The starting design is a nanobody modelled against the toxin HicA, sitting across a mostly helical face and the neighbouring strands and loops.

Target sequence: MPKIPVITPRRLMKILRSLGFQKDHITGSHFVFYHPQTKKRAVVPRHLKDLPKGTLMSILREVGISKEEFGSLL

Starting nanobody: QVQLQESGGGLVQPGGSLRLSCAASGSPFPIFRMGWYRQPPGKQREWVATIYISGITLYADSVKGRFAISRDNAKNTVYLQMNDLKPEDTAVYYCNAQVLFESSWGQGTQVTVSS

The predicted pose of the binder on its target:
Amino acid sequence: MPKIPVITPRRLMKILRSLGFQKDHITGSHFVFYHPQTKKRAVVPRHLKDLPKGTLMSILREVGISKEEFGSLL
Amino acid sequence: QVQLQESGGGLVQPGGSLRLSCAASGSPFPIFRMGWYRQPPGKQREWVATIYISGITLYADSVKGRFAISRDNAKNTVYLQMNDLKPEDTAVYYCNAQVLFESSWGQGTQVTVSS
Repeated sequence: MPKIPVITPRRLMKILRSLGFQKDHITGSHFVFYHPQTKKRAVVPRHLKDLPKGTLMSILREVGISKEEFGSLL
Repeated sequence: QVQLQESGGGLVQPGGSLRLSCAASGSPFPIFRMGWYRQPPGKQREWVATIYISGITLYADSVKGRFAISRDNAKNTVYLQMNDLKPEDTAVYYCNAQVLFESSWGQGTQVTVSS
């Protein structure tokens, strides 16, 4: 079973951009990303040093990235 | 609702090659992620390779350098070129696609690598 690493919001946003997501706007304490081709959205907290694992897993599930794939994107 | 149809499985000797195909139909949007999983006999399904609409490809360590994933976005079709096949590659191979919030699976195609 692949281990989910501790990562920063900045690192996650870099990965999202590599997959074609663009920063769309800011809502409160979150960045909202949008994928123009597929209409997918991702919401990333702005002001955390490290993403809680539950939050990271929720974001990955929403965008459709499995744990195994995420490990390979790091 | 997206339907996936795999093809290309079969029996091959170690060191041989096979090319799997998976055609997707029924998606009103371009498919963000397409990929392959496999289920070896008596084991859990495991990830093999993924290709994103951006063109990024990812591989499990066990298949890197031997397998190549590609896609034809106009046909919504993903391919898996499997080279230098080994007995441990024996499995049912499943196509998977992610559209919006849903993941769709094909019925599977059997790959058997036997000496």

Numbering is sequential along each chain, without an antibody scheme. The binder's CDR2 lies over the target's L19 and L73, while its F32 rests among target residues including F21, T38 and K40. Binder R33, T50 and Y52 make polar contacts with target E69, framework W47 leans on the same helix, and CDR3 reaches target K40 and G64.

The structures and outcomes described here are computational predictions, plausible but not measured or verified by experiment. Each candidate makes substitutions in the binder and is compared with the parent sequence, the best design up to that point.

## Candidate 1

R33K/Q98R/F101Y ranks worse than the starting design, which remains the parent sequence. Originally, R33 forms a salt bridge with target E69 and a hydrogen bond to the backbone of G64, while Q98 and F101 in CDR3 touch target G64 and E62. The model cannot place the variant reliably, so its contacts are unknown and no single substitution can be blamed.

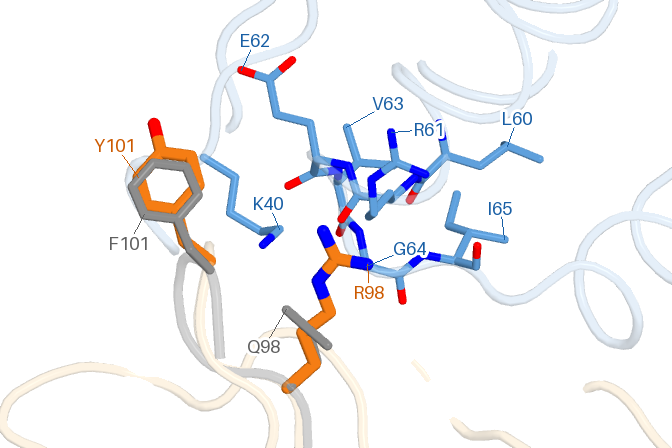
F101Y and Q98R are laid onto the earlier pose near target K40, E62 and G64, with old side chains gray, new ones orange and target residues blue. Dashes in these pictures mark polar contacts in a single prediction; the discussion ignores those that don't recur across predictions.

## Candidate 2

Y52F/L58I is predicted to boost binding greatly and becomes the parent sequence. In CDR2, F52 gives up tyrosine's hydrogen bond to target E69, keeps L19, and gains I65 and L73. I58 meets target E69, S72 and L73, as leucine did. A purely nonpolar ring probably suits this hydrophobic patch, although the branching of I58 may also contribute.

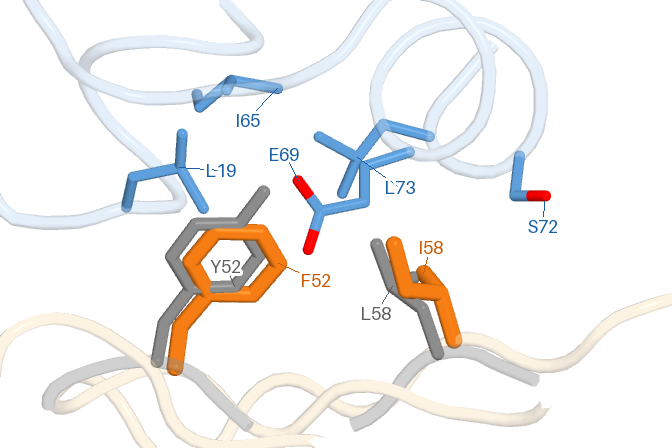
Y52F and L58I are shown with target L19, I65, E69, S72 and L73.

## Candidate 3

S54F is strongly disfavored by the calculation and is dropped. In the parent sequence, S54 of CDR2 touches target L19 and hydrogen-bonds to the backbone of S18. Phenylalanine loses that bond and extends to target G20 and Q37. Its rigid ring may be too bulky here, despite the added contact.

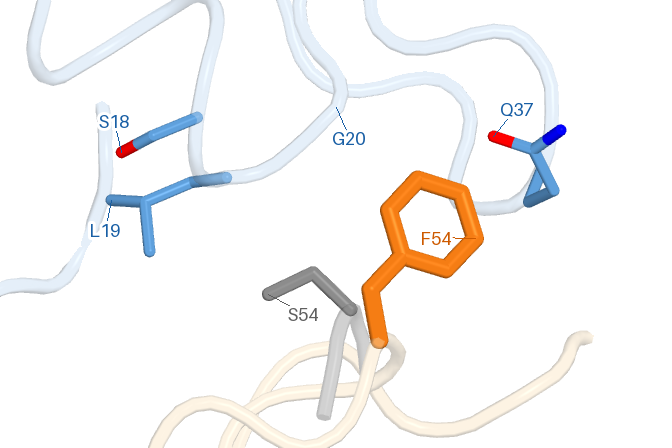
S54F is shown with target S18, L19, G20 and Q37.

## Candidate 4

S54E/L100T is predicted to be tolerated, with no clear gain, so the parent sequence stays. E54 lies against target L19 and G20 without the bond to S18. In CDR3, T100 only grazes target K40, where L100 made a backbone hydrogen bond. Neither bond appears essential, and flexible glutamate may fit where a ring struggles.

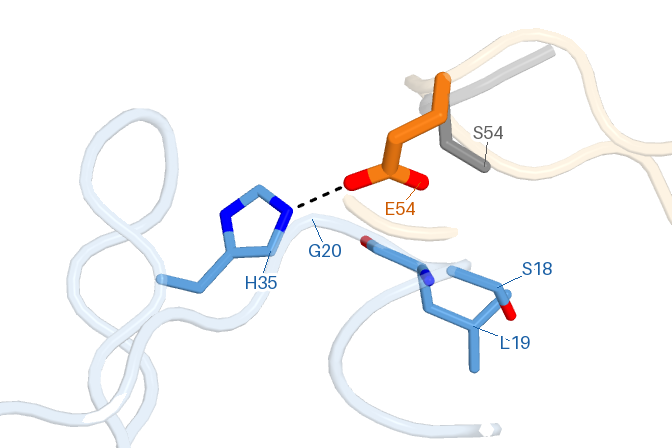
S54E is shown with target S18, L19, G20 and H35.

## Candidate 5

For R33Q/S54V/I56G, the predicted effect is strongly negative, and none is kept. Glutamine removes the charge paired with target E69, valine removes the hydroxyl bonded to S18, and glycine removes the CDR2 side chain resting on S18. Without a dependable pose, these possible costs cannot be separated.

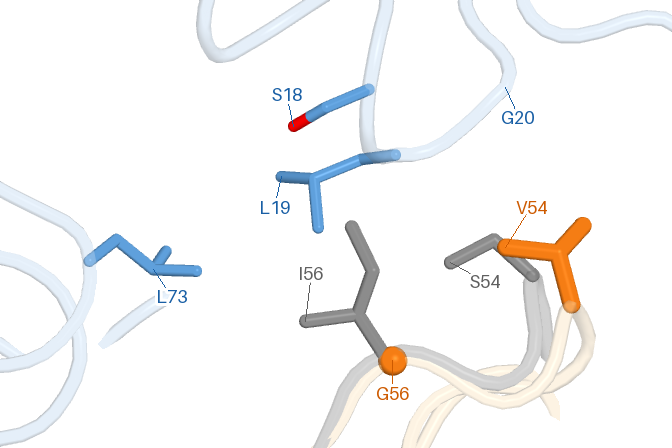
S54V and I56G are laid onto the earlier pose beside target S18, L19, G20 and L73.

## Candidate 6

S54Y ranks far worse and is discarded. Like phenylalanine, tyrosine trades serine's bond to target S18 for contact with G20 and Q37, while still touching L19. The shared outcome suggests that aromatic bulk is the difficulty, and a hydroxyl on the ring does not relieve it.

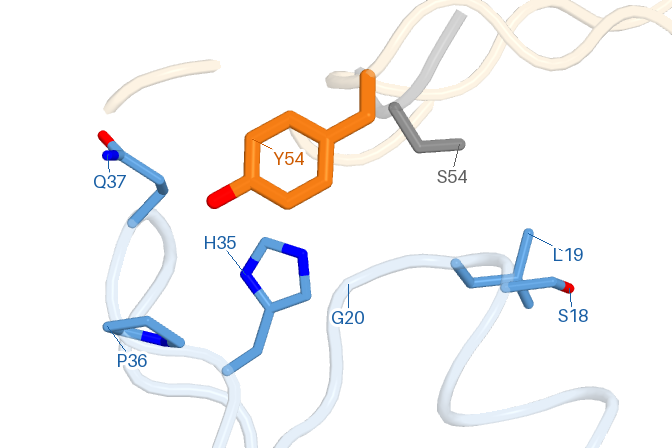
S54Y is shown with target S18, L19, G20 and Q37.

## Candidate 7

R33K alone is predicted to be advantageous and joins the parent sequence. In CDR1, lysine keeps arginine's salt bridge to target E69 and its bond to the G64 backbone. Elsewhere, binder F52 loses contact with target I65, and I56 with S18. The contacts do not explain the gain, though the smaller charged group may fit more easily. The setback in candidate 1 thus probably involved its CDR3 substitutions.

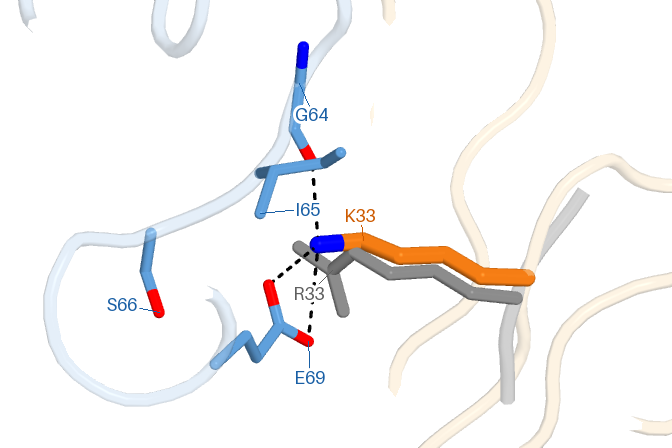
R33K is shown with target G64, I65, S66 and E69.

## Candidate 8

Q98R is predicted to be highly damaging and is not retained. Q98 only brushes target K40 and G64, whereas arginine bonds to the G64 backbone and forms a salt bridge with E69. These look attractive, but they are the partners K33 uses in the parent sequence. Two positive side chains may be competing for one site.

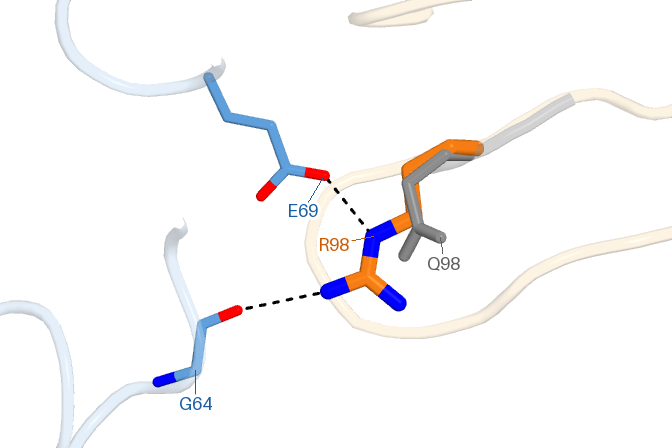
Q98R is shown near target G64 and E69, with the old binder laid onto the new pose.

## Candidate 9

The calculation strongly disfavors F52S/F101W, leaving the parent sequence unchanged. Serine removes the ring covering target L19 and L73, while tryptophan enlarges a residue that scarcely reaches K40. Exposing the hydrophobic patch is a plausible cause, but the variant's pose is uncertain and neither substitution is isolated.

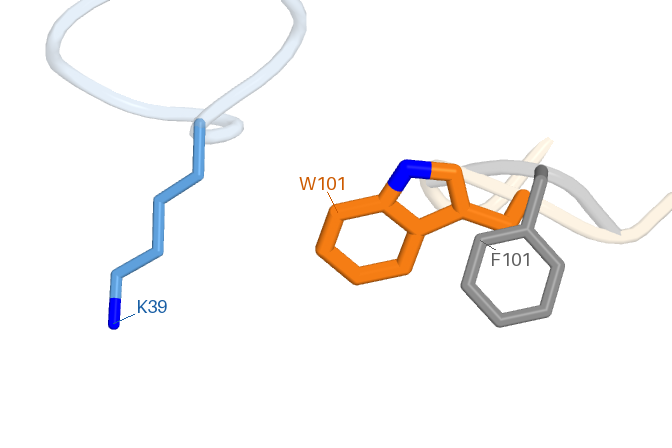
F101W is laid onto the earlier pose near target K39.

## Candidate 10

I53S/I58Y is predicted to diminish binding sharply and is set aside. In the parent sequence, I53 of CDR2 rests against target Q37 and T38, and I58 against E69, S72 and L73. Serine could leave a gap and tyrosine could crowd the helix, but no reliable pose emerges to confirm either idea.

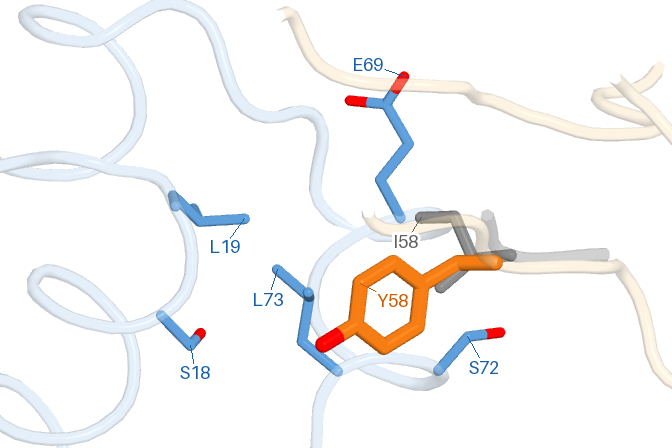
I58Y is shown with target L19, E69, S72 and L73.

## Candidate 11

The predicted effect of F101D is neutral, so F101 stays. Phenylalanine only skims target K40, and aspartate only skims K40 and E62. That a ring can be exchanged for a negative charge suggests this CDR3 position lies at the margin of the interface.

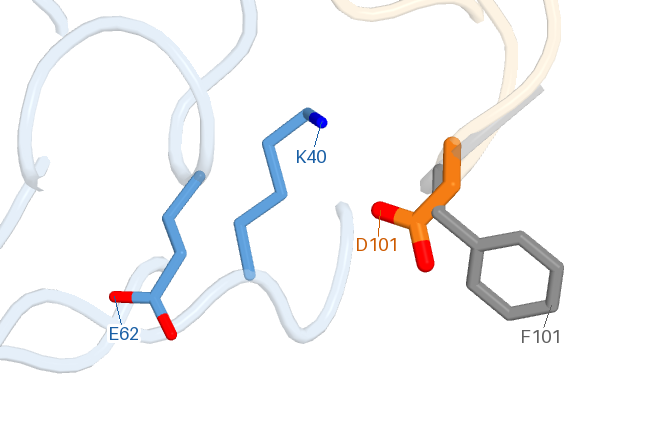
F101D is shown with target K40 and E62.

## Candidate 12

S54A/I56V/L100Q is favored by the calculation and becomes the parent sequence. A54 loses the bond to target S18, but both it and V56 stay against L19. Q100 keeps the hydrogen bond to target K40, which uses the binder's backbone. Compact side chains may settle more easily around L19, though the contacts show no clear gain and the credit belongs to the combination.

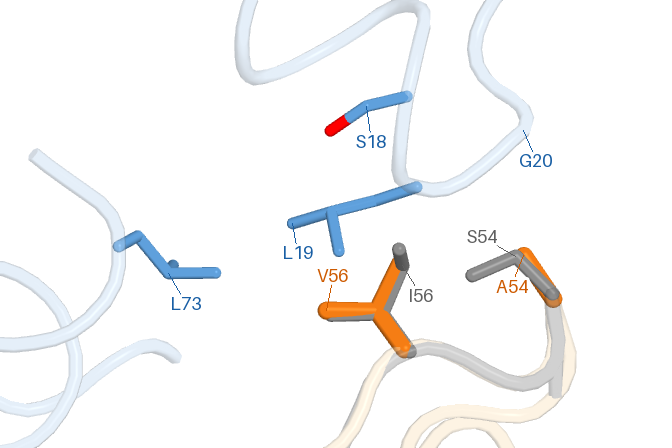
S54A and I56V are shown with target S18, L19, G20 and L73.

## Candidate 13

P30I/T50R/F52L ranks far below the parent sequence and is dropped. P30 in CDR1 hardly reaches target Q37 and T38, but T50 hydrogen-bonds to E69 and F52 covers L19 and L73. A long arginine, a smaller nonpolar group or a loop freed of its proline could each disturb the fit. The model finds no trustworthy pose to distinguish them.

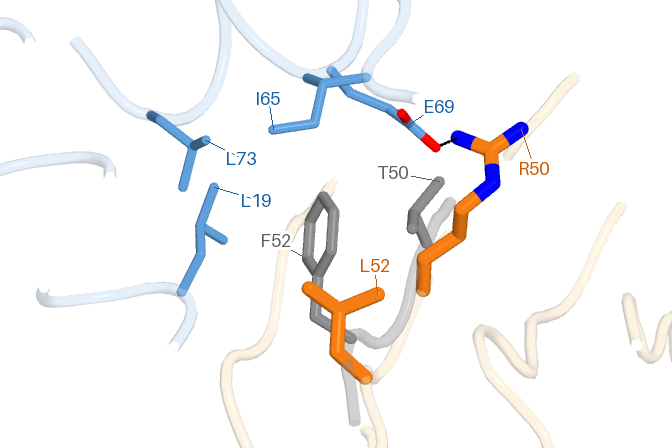
F52L and T50R are shown with target L19, I65, E69 and L73.

## Candidate 14

I58V/Y59S ranks about level with the parent sequence, which is retained. V58 keeps isoleucine's contacts with target E69, S72 and L73, and binder F52 gains contact with E69. In CDR2, S59 preserves Y59's backbone hydrogen bond to target S72. A smaller branched residue seems sufficient at 58, and the ring at 59 dispensable.

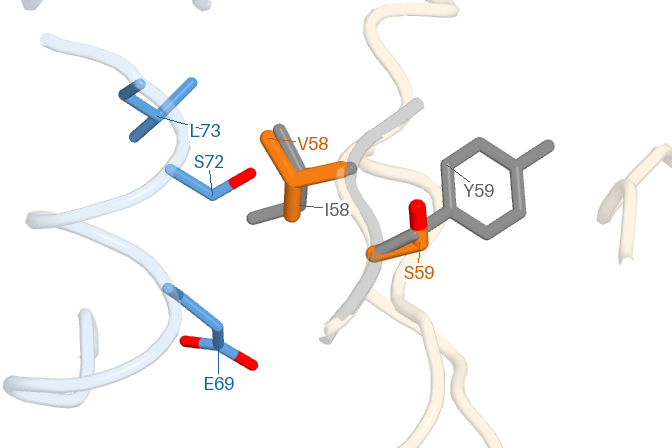
I58V and Y59S are shown with target E69, S72 and L73.

## Candidate 15

Y59L is predicted to be tolerated without improvement and is not adopted. The backbone bond to target S72 fades to a slight contact, while binder Q98 gains a hydrogen bond to target K40. These shifts may offset each other, or both may matter little.

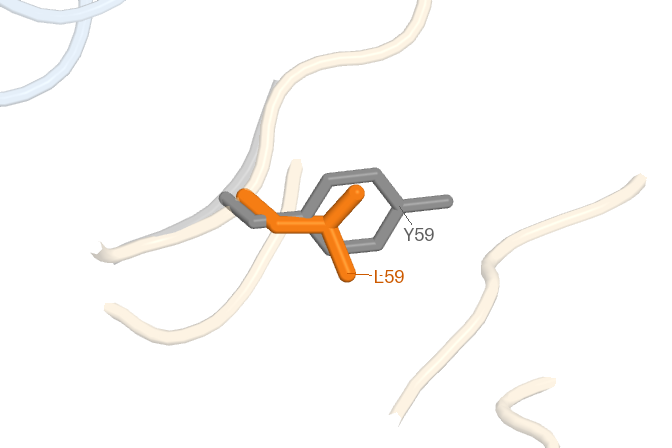
Y59L is shown with no target residue close enough to be drawn.

## Candidate 16

The predicted effect of T50H is negative, so threonine stays. Histidine still hydrogen-bonds to target E69 but loses threonine's close packing against it, and binder I53 loses contact with target T38. The larger ring may displace CDR2, which suggests that shape matters here alongside hydrogen bonding.

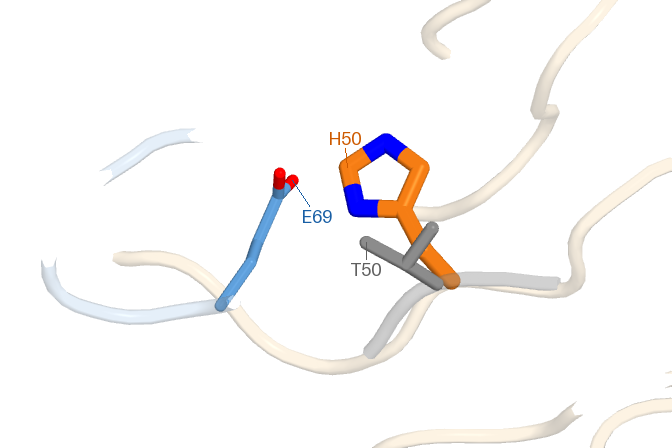
T50H is shown with target E69.

## Candidate 17

F32Y/A54L/I58L is predicted to be very damaging and is discarded. Y32 keeps target F21, T38 and K40, adding H35 and a hydrogen bond to the V63 backbone. L54 and L58 keep their predecessors' partners, but binder I53 loses target T38 and Q98 loses G64. The added hydroxyl at 32 or bulk at 54 may shift the loops, or 58 may prefer isoleucine's branching; the causes cannot be separated.

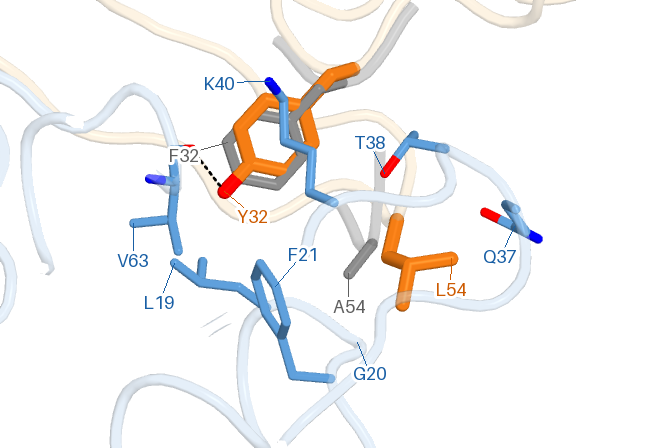
F32Y and A54L are shown with target L19, F21, T38, K40 and V63.

## What the predictions favor

The best design overall is candidate 12, carrying R33K/Y52F/S54A/I56V/L58I/L100Q. It ranks far better than the start, and its interface is predicted with confidence.

Final nanobody: QVQLQESGGGLVQPGGSLRLSCAASGSPFPIFKMGWYRQPPGKQREWVATIFIAGVTIYADSVKGRFAISRDNAKNTVYLQMNDLKPEDTAVYYCNAQVQFESSWGQGTQVTVSS

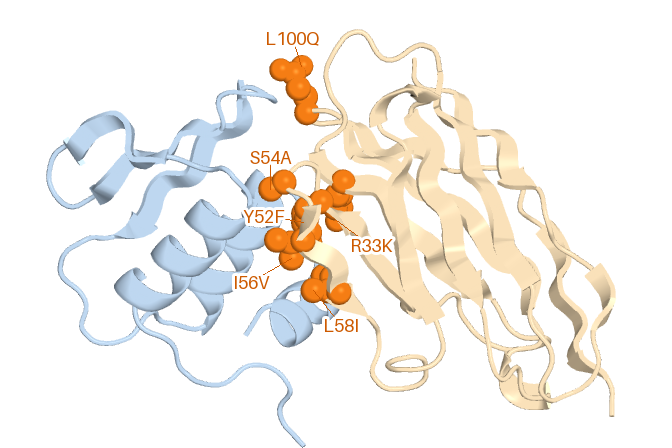
The whole final complex is shown with the target pale blue, the binder pale orange and side chains that differ from the start as orange spheres.

The predictions favor nonpolar cover for target L19 and L73: phenylalanine at binder position 52, compact residues at 54 and 56, and isoleucine or valine at 58. At target E69 and the G64 backbone, they favor lysine at binder 33, with a small hydrogen-bonding threonine at 50 also engaging E69. Binder F32, W47 and I53 complete the modelled interface, though none was varied alone. Positions 59 and 101, and probably 100, accept quite different side chains.

The calculations argue against aromatic rings at 54, histidine at 50 and arginine at 98 beside K33. On this target, they favor a close fit of modest side chains over extra bulk or a second positive charge at E69.